The site on this RNA-binding protein from Eubacteriales posed a problem of charge. Its helices, strands and loops presented many arginines, lysines and histidines, interspersed with a few acids, and a binder had to compensate these polar groups for the water it displaced.

Target sequence: MPFDVSDIVSPTRGHDSGTLLFIVKLEDNYAYLVDGKHRPLSRPKKKNIRHIRRVGRSDCPAAEKIRKGEPLTDSEIRRSLARFATGASEDEGGM

Starting design, a helical minibinder of 92 residues: PSLPERIIIRLKTILALVPSKYVIDVQDILVEKYAKKFNLSESEINYIGKRLDEHVKELPRERGEEKQIEEELEREDLEDLLEEEGLSLHHN

Structure prediction before any mutation:
């Protein structure tokens, strides 16, 4: 299943392993990842797509802005990921 | 001043007392608390968060720390890349 911009992913290796990030850009076999804190919008993490896994997709406003290329803020990113993590642990059980 | 502006002023005052390593976490906690307390709309929450993000970037105590953090992130990226390629920084 291919990755898409606005997917929520987690690196499987490296220093960011096990954390949640949004894909904000895809370029060849690489994804650019942000979490709004350690990797803010100004300093994305570039990661080979072989070393990330999709955790989910959110239809939250931040994800919509990412897909549409609209401006958003690190605060919006952090809030969206926090809400996803809470909902995922409560509701999904599998991801 | 509008309600969002009054909240921004109050939160700037509180954040000035917070150690720099916790400031982003405390910002997020406070914004969530005040959003619930005042039943803020999503656009009001986003506006407040944007203004506070800009404020935290301007705090002078982070400038020297900012360079050190950037160098740390660059080192992390290099180490991760080498691990992914099965390489080491030391050669002997």
């Amino acid at each position: 299943m291919p990755f898409d911009v606005s997917d929520i992913v987690s690196p499987t290796r490296g220093h960011d392993s096990g954390t949640l990030l949004f894909i904000v850009k895809l370029e060849d076999n690489y994804a650019y990842l942000v979490d709004g804190k350690h990797r803010p919008l100004s300093r994305p993490k570039k990661k080979n797509i072989r070393h990330i896994r999709r955790v989910g997709r959110s239809d939250c406003p931040a994800a919509e802005k990412i897909r549409k290329g609209e401006p958003l803020t690190d605060s919006e990113i952090r809030r969206s990921l926090a809400r996803f993590a809470t909902g995922a642990s409560e509701d999904e059980g599998g991801m | 001043p509008s309600l969002p502006e009054r909240i921004i002023i109050r939160l700037k005052t509180i954040l000035a007392l917070v150690p720099s390593k916790y400031v982003i976490d405390v910002q997020d906690i406070l914004v969530e608390k005040y959003a619930k307390k005042f039943n803020l709309s999503e656009s009001e929450i986003n506006y407040i968060g944007k203004r506070l993000d800009e404020h935290v970037k301007e705090l002078p105590r982070e400038r020297g720390e900012e360079k050190q953090i950037e160098e740390e992130l660059e080192r992390e990226d290099l180490e991760d890349l080498l691990e992914e390629e099965g390489l080491s920084l030391h050669h002997n």

All structures and outcomes described here were computed, and none was measured.

## Design 1

Lys67→Arg and Leu81→Glu altered binder helix 4 at positions without stable target contacts. The predicted affinity exceeded that of the starting design, making this the running best. Neither new residue engaged the target, so contacts did not explain the gain.

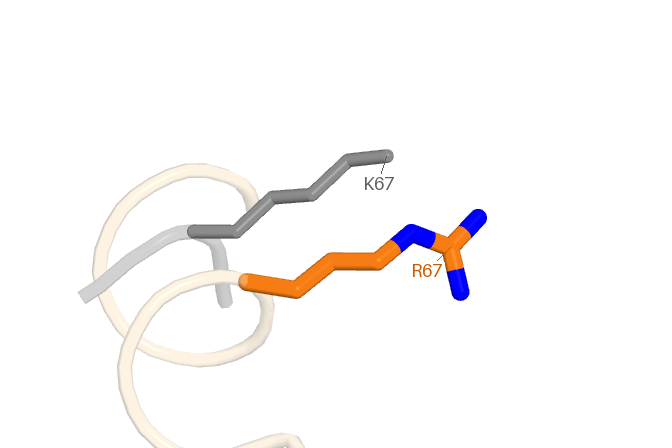
Lys67→Arg, with the old side chain gray and the new orange; target residues, blue in other close-ups, were too distant to draw. Each close-up shows one of several predicted models, with close polar atoms joined by dashes; the text goes by what most predictions agree on, which may be fewer bonds.

## Design 2

Arg6→Ile, Asp28→Phe, Lys50→Asn and Leu87→Glu came together. Of the old residues, only two engaged the target: Asp28 formed a salt bridge with its Arg78, and Lys50 rested against its Thr73. Predicted binding was greatly diminished. Phe28 lay against target Arg79 and Ala82, Asn50 stayed on Thr73, and Glu87 reached target Arg13 and His51. The lost salt bridge was a plausible cause, although it was not isolated.

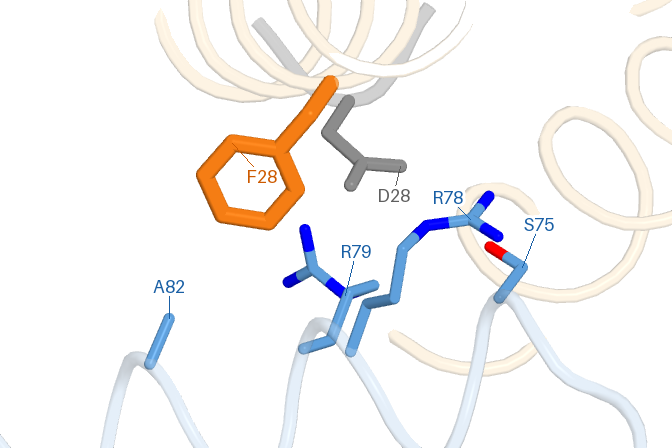
Asp28→Phe with target Ser75, Arg78, Arg79 and Ala82.

## Design 3

The mutations were Ile9→Arg, Ala16→Ser, Asn46→Asp and Leu87→Met. Only Asn46 had a steady partner, hydrogen-bonding to target Glu76. The modelled binder held the target more firmly, and all four mutations were carried forward. Asp46 paired with target Arg79 but sat near the like charge of target Glu76. The others made no lasting contact, and no single mutation could be credited.

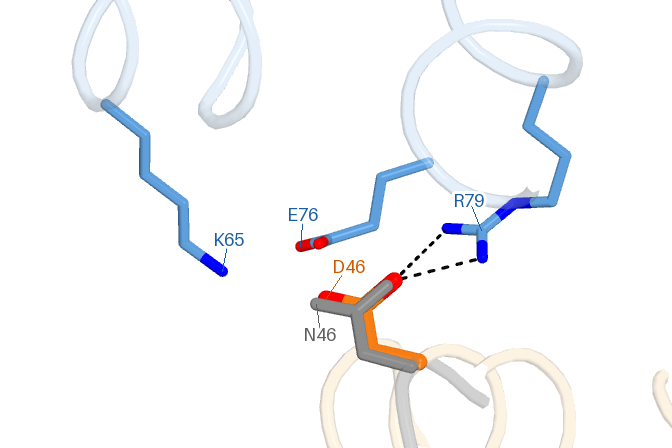
Asn46→Asp with target Lys65, Glu76 and Arg79.

## Design 4

Ser16→Ala reversed a mutation outside the interface, while Lys50→Ala shortened the side chain lying on target Thr73. Once both were in the sequence, predicted affinity was essentially unchanged, and neither was kept. Ala50 only grazed Thr73, suggesting that this contact contributed little.

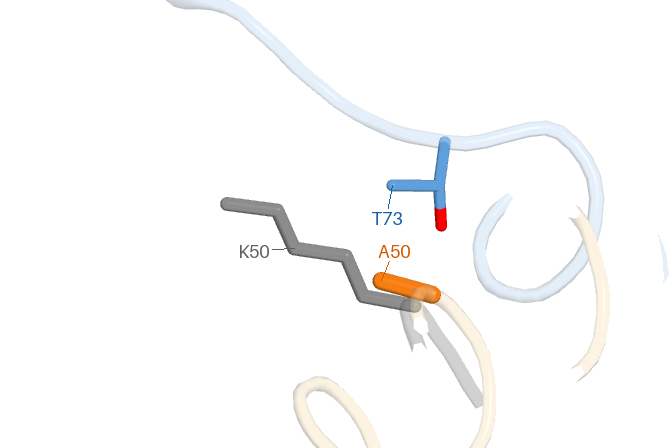
Lys50→Ala with target Thr73.

## Design 5

This design combined Ile24→Ser, Asp53→Ser, Leu73→Tyr and Glu76→Asp. Ile24 had lain against target Lys37 and Arg78, and Asp53 had engaged target Asp74, Ser75 and Arg78. Binder Leu73 and Glu76 had both contacted target His38 and Arg39. The predicted affinity trailed that of the running best by a wide margin. No reliable binding arrangement emerged, so the loss could not be traced to one mutation.

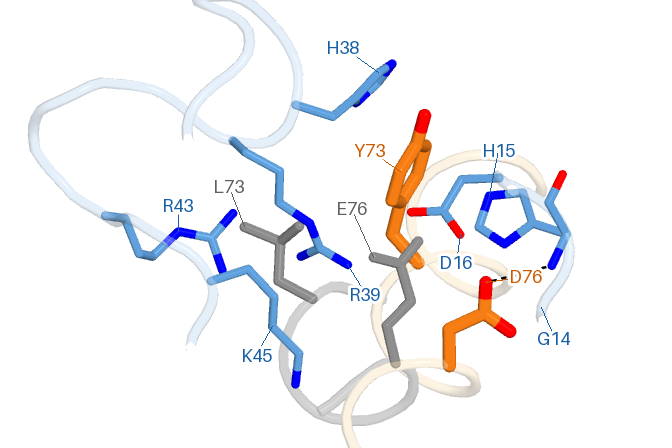
Glu76→Asp and Leu73→Tyr with target residues including His15, His38, Arg39 and Arg43.

## Design 6

Asp53→Lys and Glu70→Leu replaced two binder acids. Asp53 had hydrogen-bonded to the target backbone at Asp74 and Ser75 and paired with Arg78, while Glu70 had paired with target Arg43. Computed binding was sharply diminished, and the binder could not be placed with any certainty. Removing two salt bridges and introducing a positive charge near Arg78 probably disrupted the electrostatic match.

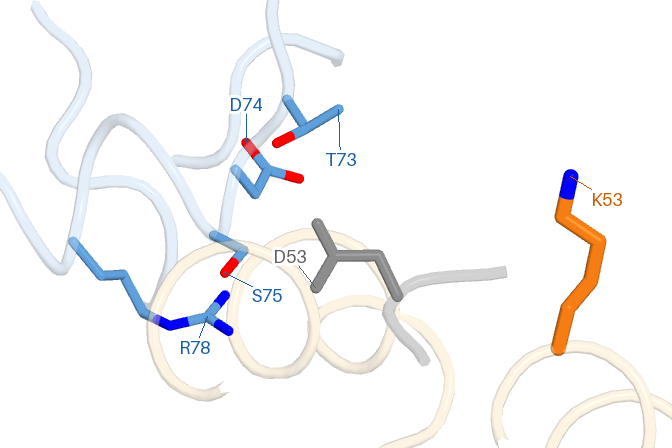
Asp53→Lys, superimposed on the earlier design's pose, with target Thr73, Asp74, Ser75 and Arg78.

## Design 7

Glu76→Leu alone replaced a binder carboxylate that had hydrogen-bonded to target His38 and formed a salt bridge with Arg39. The binder was predicted to hold the target much less firmly. Leu76 rested against target His15 but could make neither polar bond. Although binder Asp77 gained a salt bridge to target Lys45, this apparently did not compensate for the missing acid.

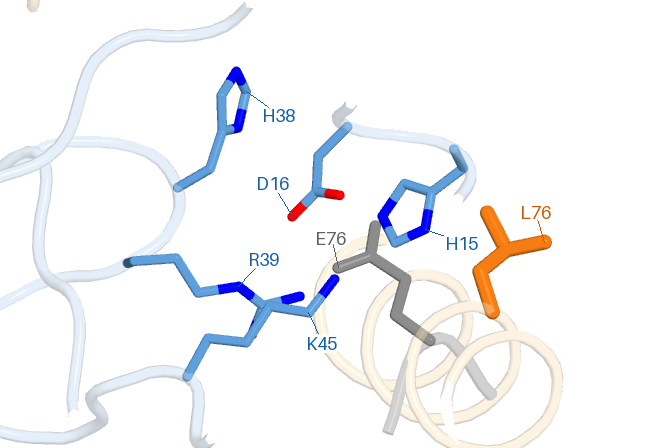
Glu76→Leu with target His15, Asp16, His38, Arg39 and Lys45.

## Design 8

Lys50→Trp changed the binder's contact with target Thr73, and Glu76→Ile its contact with target His38 and Arg39. Once both were present, expected affinity was far lower. Trp50 still met Thr73, whereas Ile76 touched only target His15, and binder Leu73 lost its hold on His38 and Arg39. The resemblance to design 7 implicated the missing carboxylate, without excluding a cost from tryptophan.

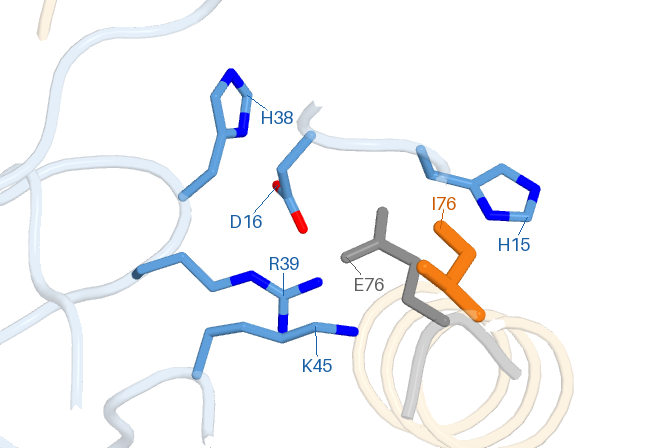
Glu76→Ile with target His15, Asp16, His38, Arg39 and Lys45.

## Design 9

Gln27→Asp was combined with Glu70→Pro. Gln27 had skimmed target Ser75 and Arg78, and Glu70 had paired with target Arg43. The modelled affinity fell far short of that of the running best. Asp27 gained a salt bridge to Arg78, but Pro70 scarcely reached Arg43. Proline lacks both a charge and a backbone amide hydrogen, so it may have unsettled helix 4 as well as removing an ion pair.

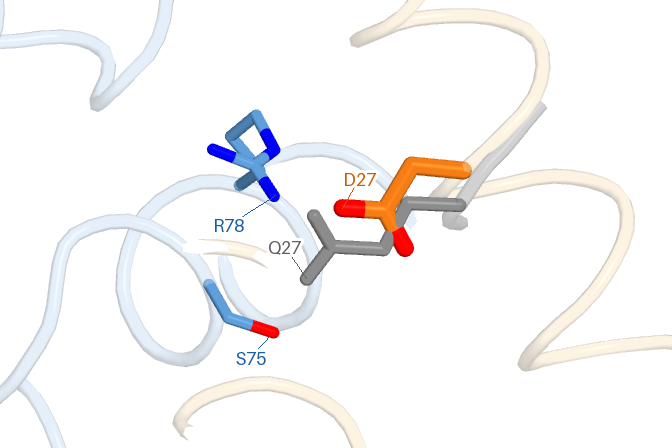
Gln27→Asp with target Ser75 and Arg78.

## Design 10

Pro60→Arg changed a residue in binder helix 3 that had no persistent target contact. Predicted binding was enhanced, and this mutant became the running best. Arg60 also found no target partner, but contacts shifted along helix 4: Asp77 paired with target Lys45 and Glu79 hydrogen-bonded to target His15, while some others lapsed. Replacing proline may have acted indirectly, by changing how the helices settled.

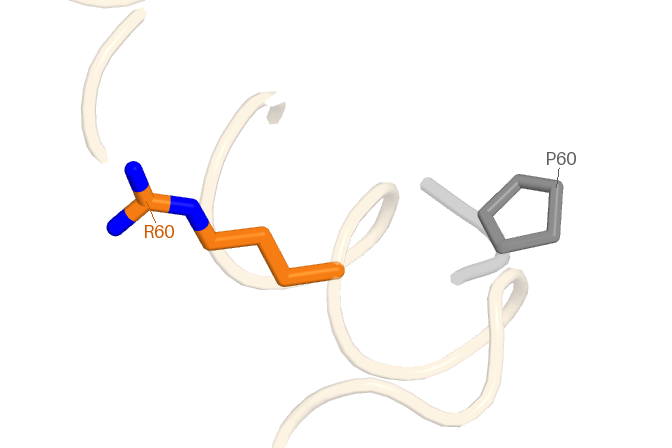
Pro60→Arg, with the old binder superimposed on the new pose and no target residue near enough to draw.

## Design 11

Ile45→Leu and Glu76→Asp were made together. Ile45 had leaned on target Arg79, and binder Glu76 had engaged target His15, His38 and Arg39. The modelled binder held the target about as firmly, and the running best stood. Leu45 retained its partner, while Asp76 hydrogen-bonded to His15 and paired with target Arg39 and Lys45. A shorter acid thus appeared acceptable, suggesting that the loss in design 5 involved its other mutations.

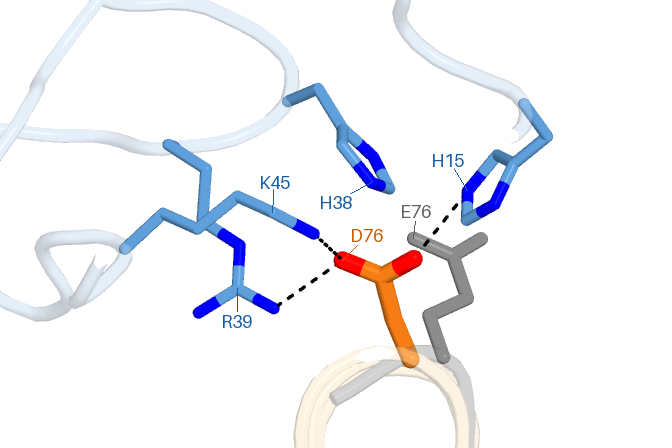
Glu76→Asp with target His15, His38, Arg39 and Lys45.

## Design 12

The mutations were Ile24→Phe, Asp28→Leu, Gly49→Asp and Ser88→Glu. Ile24 had contacted target Lys37 and Arg78, Asp28 had paired with Arg78, Gly49 had brushed target Ser75, and Ser88 had no regular partner. With all four in the sequence, predicted affinity was lower. Phe24 kept both contacts, Leu28 shifted to target Arg79, and Asp49 and Glu88 paired with target Arg79 and Arg50, respectively. These gains may have been outweighed by losing the Asp28 salt bridge and the bond from binder Asp53 to the Ser75 backbone.

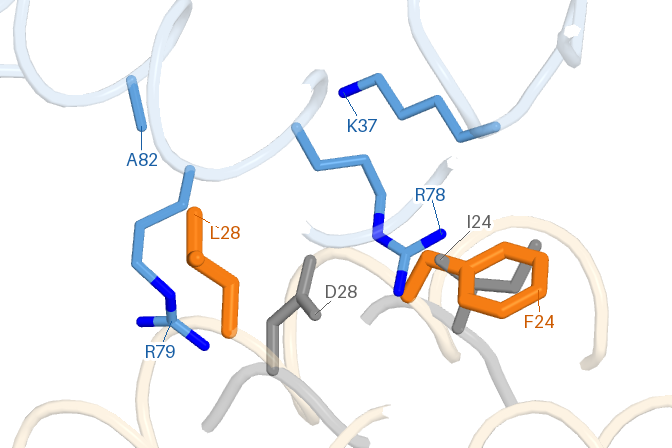
Ile24→Phe and Asp28→Leu with target Lys37, Arg78, Arg79 and Ala82.

## Design 13

Asp53→Arg alone reversed the charge of the binder residue that engaged target Arg78 and the backbone of Asp74 and Ser75. The computed affinity lagged far behind that of the running best. Arg53 made no stable contact, and binder Glu42 and Ile45 lost contacts with target Arg83 and Arg79, respectively. Aspartate probably anchored helix 3 by accepting backbone hydrogen bonds beside a positive charge, a role arginine could not fill.

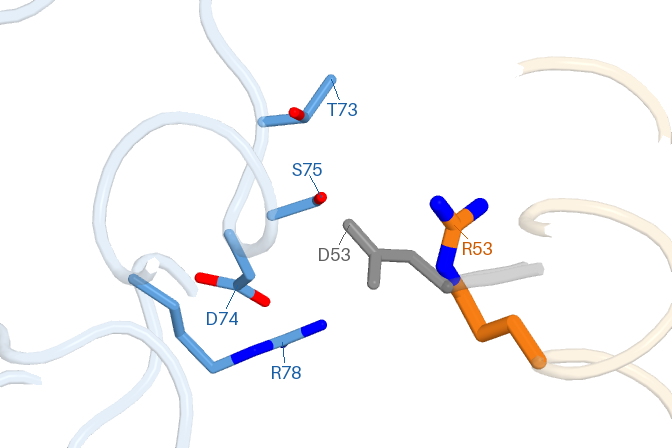
Asp53→Arg with target Thr73, Asp74, Ser75 and Arg78.

## Design 14

Glu42→Asp shortened a binder acid that bridged target Arg79 and Arg83. Predicted binding was roughly preserved, and the mutation was not adopted. Asp42 paired only with Arg79, suggesting that the link to Arg83 was dispensable.

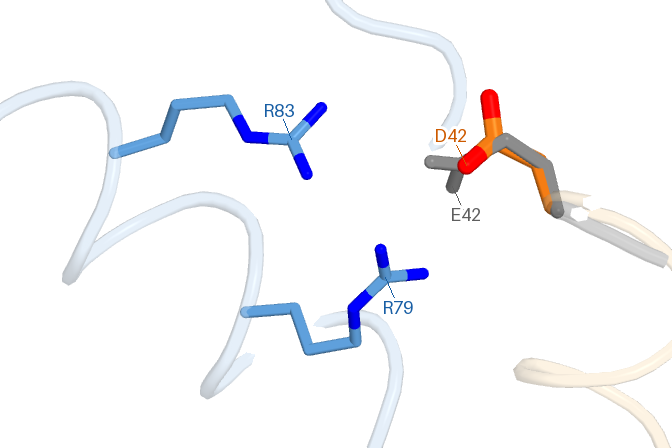
Glu42→Asp with target Arg79 and Arg83.

## Design 15

Asp46→Asn restored the binder's original residue. In the running best, Asp46 lay against target Glu76 and no longer paired with Arg79. The binder was predicted to hold the target about as firmly, and Asp46 was retained. Asn46 replaced the like-charge approach with a hydrogen bond. This tolerance cast doubt on Asp46 as the source of the gain in design 3.

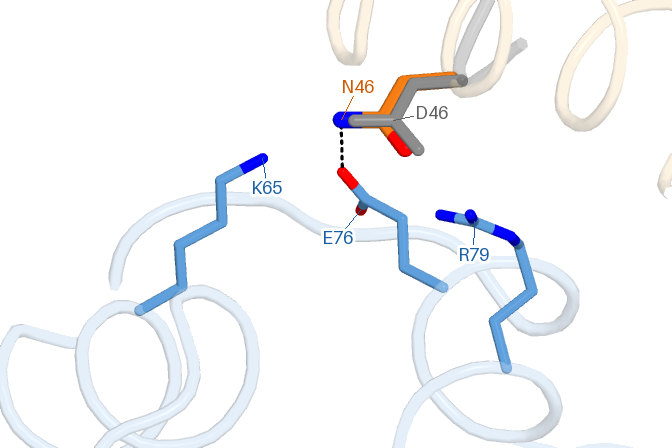
Asp46→Asn with target Lys65, Glu76 and Arg79.

## Design 16

Ile24→Trp enlarged the residue against target Lys37 and Arg78, while Glu76→Leu removed the acid bonded to target His38 and Arg39. Once both were introduced, expected affinity was much lower. Trp24 kept its neighbours, but Leu76 engaged only target His15, and binder Leu73 slipped off Arg39. Judging from design 7, Leu76 could have accounted for the loss, leaving the effect of Trp24 unresolved.

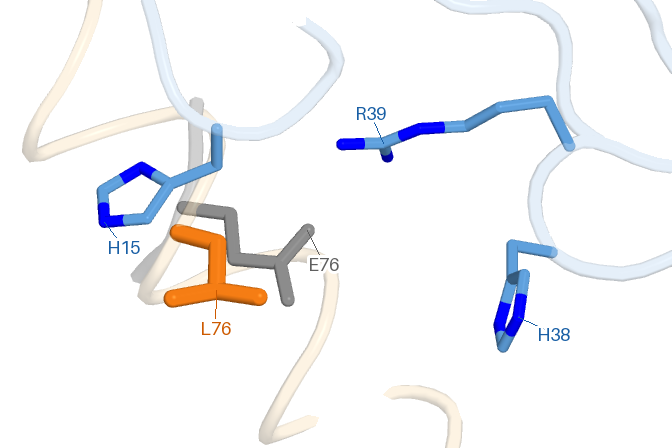
Glu76→Leu with target His15, His38 and Arg39.

## The resulting interface

Design 10 was the best overall, with a confidently modelled interface and predicted binding far better than at the start. It carried Ile9→Arg, Ala16→Ser, Asn46→Asp, Pro60→Arg, Lys67→Arg, Leu81→Glu and Leu87→Met. Most made no direct target contact, so their effects, if any, were probably indirect.

Final sequence: PSLPERIIRRLKTILSLVPSKYVIDVQDILVEKYAKKFNLSESEIDYIGKRLDEHVKELRRERGEERQIEEELEREDLEDELEEEGMSLHHN

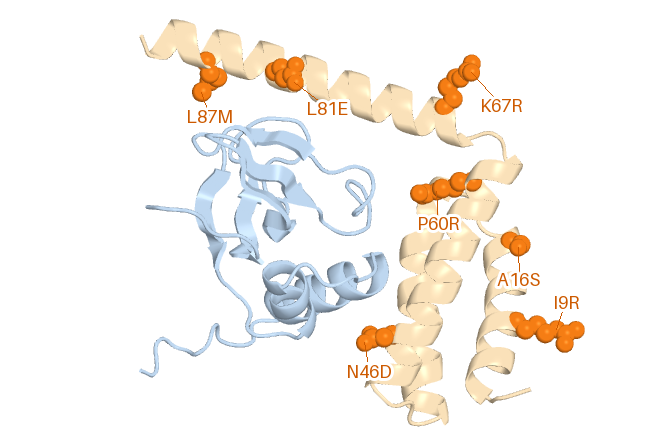
The final complex, with the target pale blue, the binder pale orange and side chains differing from the start as orange spheres.

The predictions favored an acidic binding face with two main anchors: aspartate at binder position 53, facing target Arg78 and the Asp74–Ser75 backbone, and glutamate or aspartate at position 76, facing target Arg39 and nearby histidines. Acids at positions 28 and 70, opposite target Arg78 and Arg43, also appeared useful, although they were changed only alongside other residues. Binder Ile24, Ile45 and Leu73 supplied nonpolar packing against basic side chains, while Asp25, Asp77, Asp80 and Glu84 added salt bridges whose importance went untested.

Binder positions 42, 45 and 46 tolerated conservative mutations, and position 50 accepted alanine. The predictions argued against a positive charge at 53, a hydrophobic side chain at 76 and, more tentatively, proline in helices 3 and 4 or the exchange of established salt bridges for new ones elsewhere.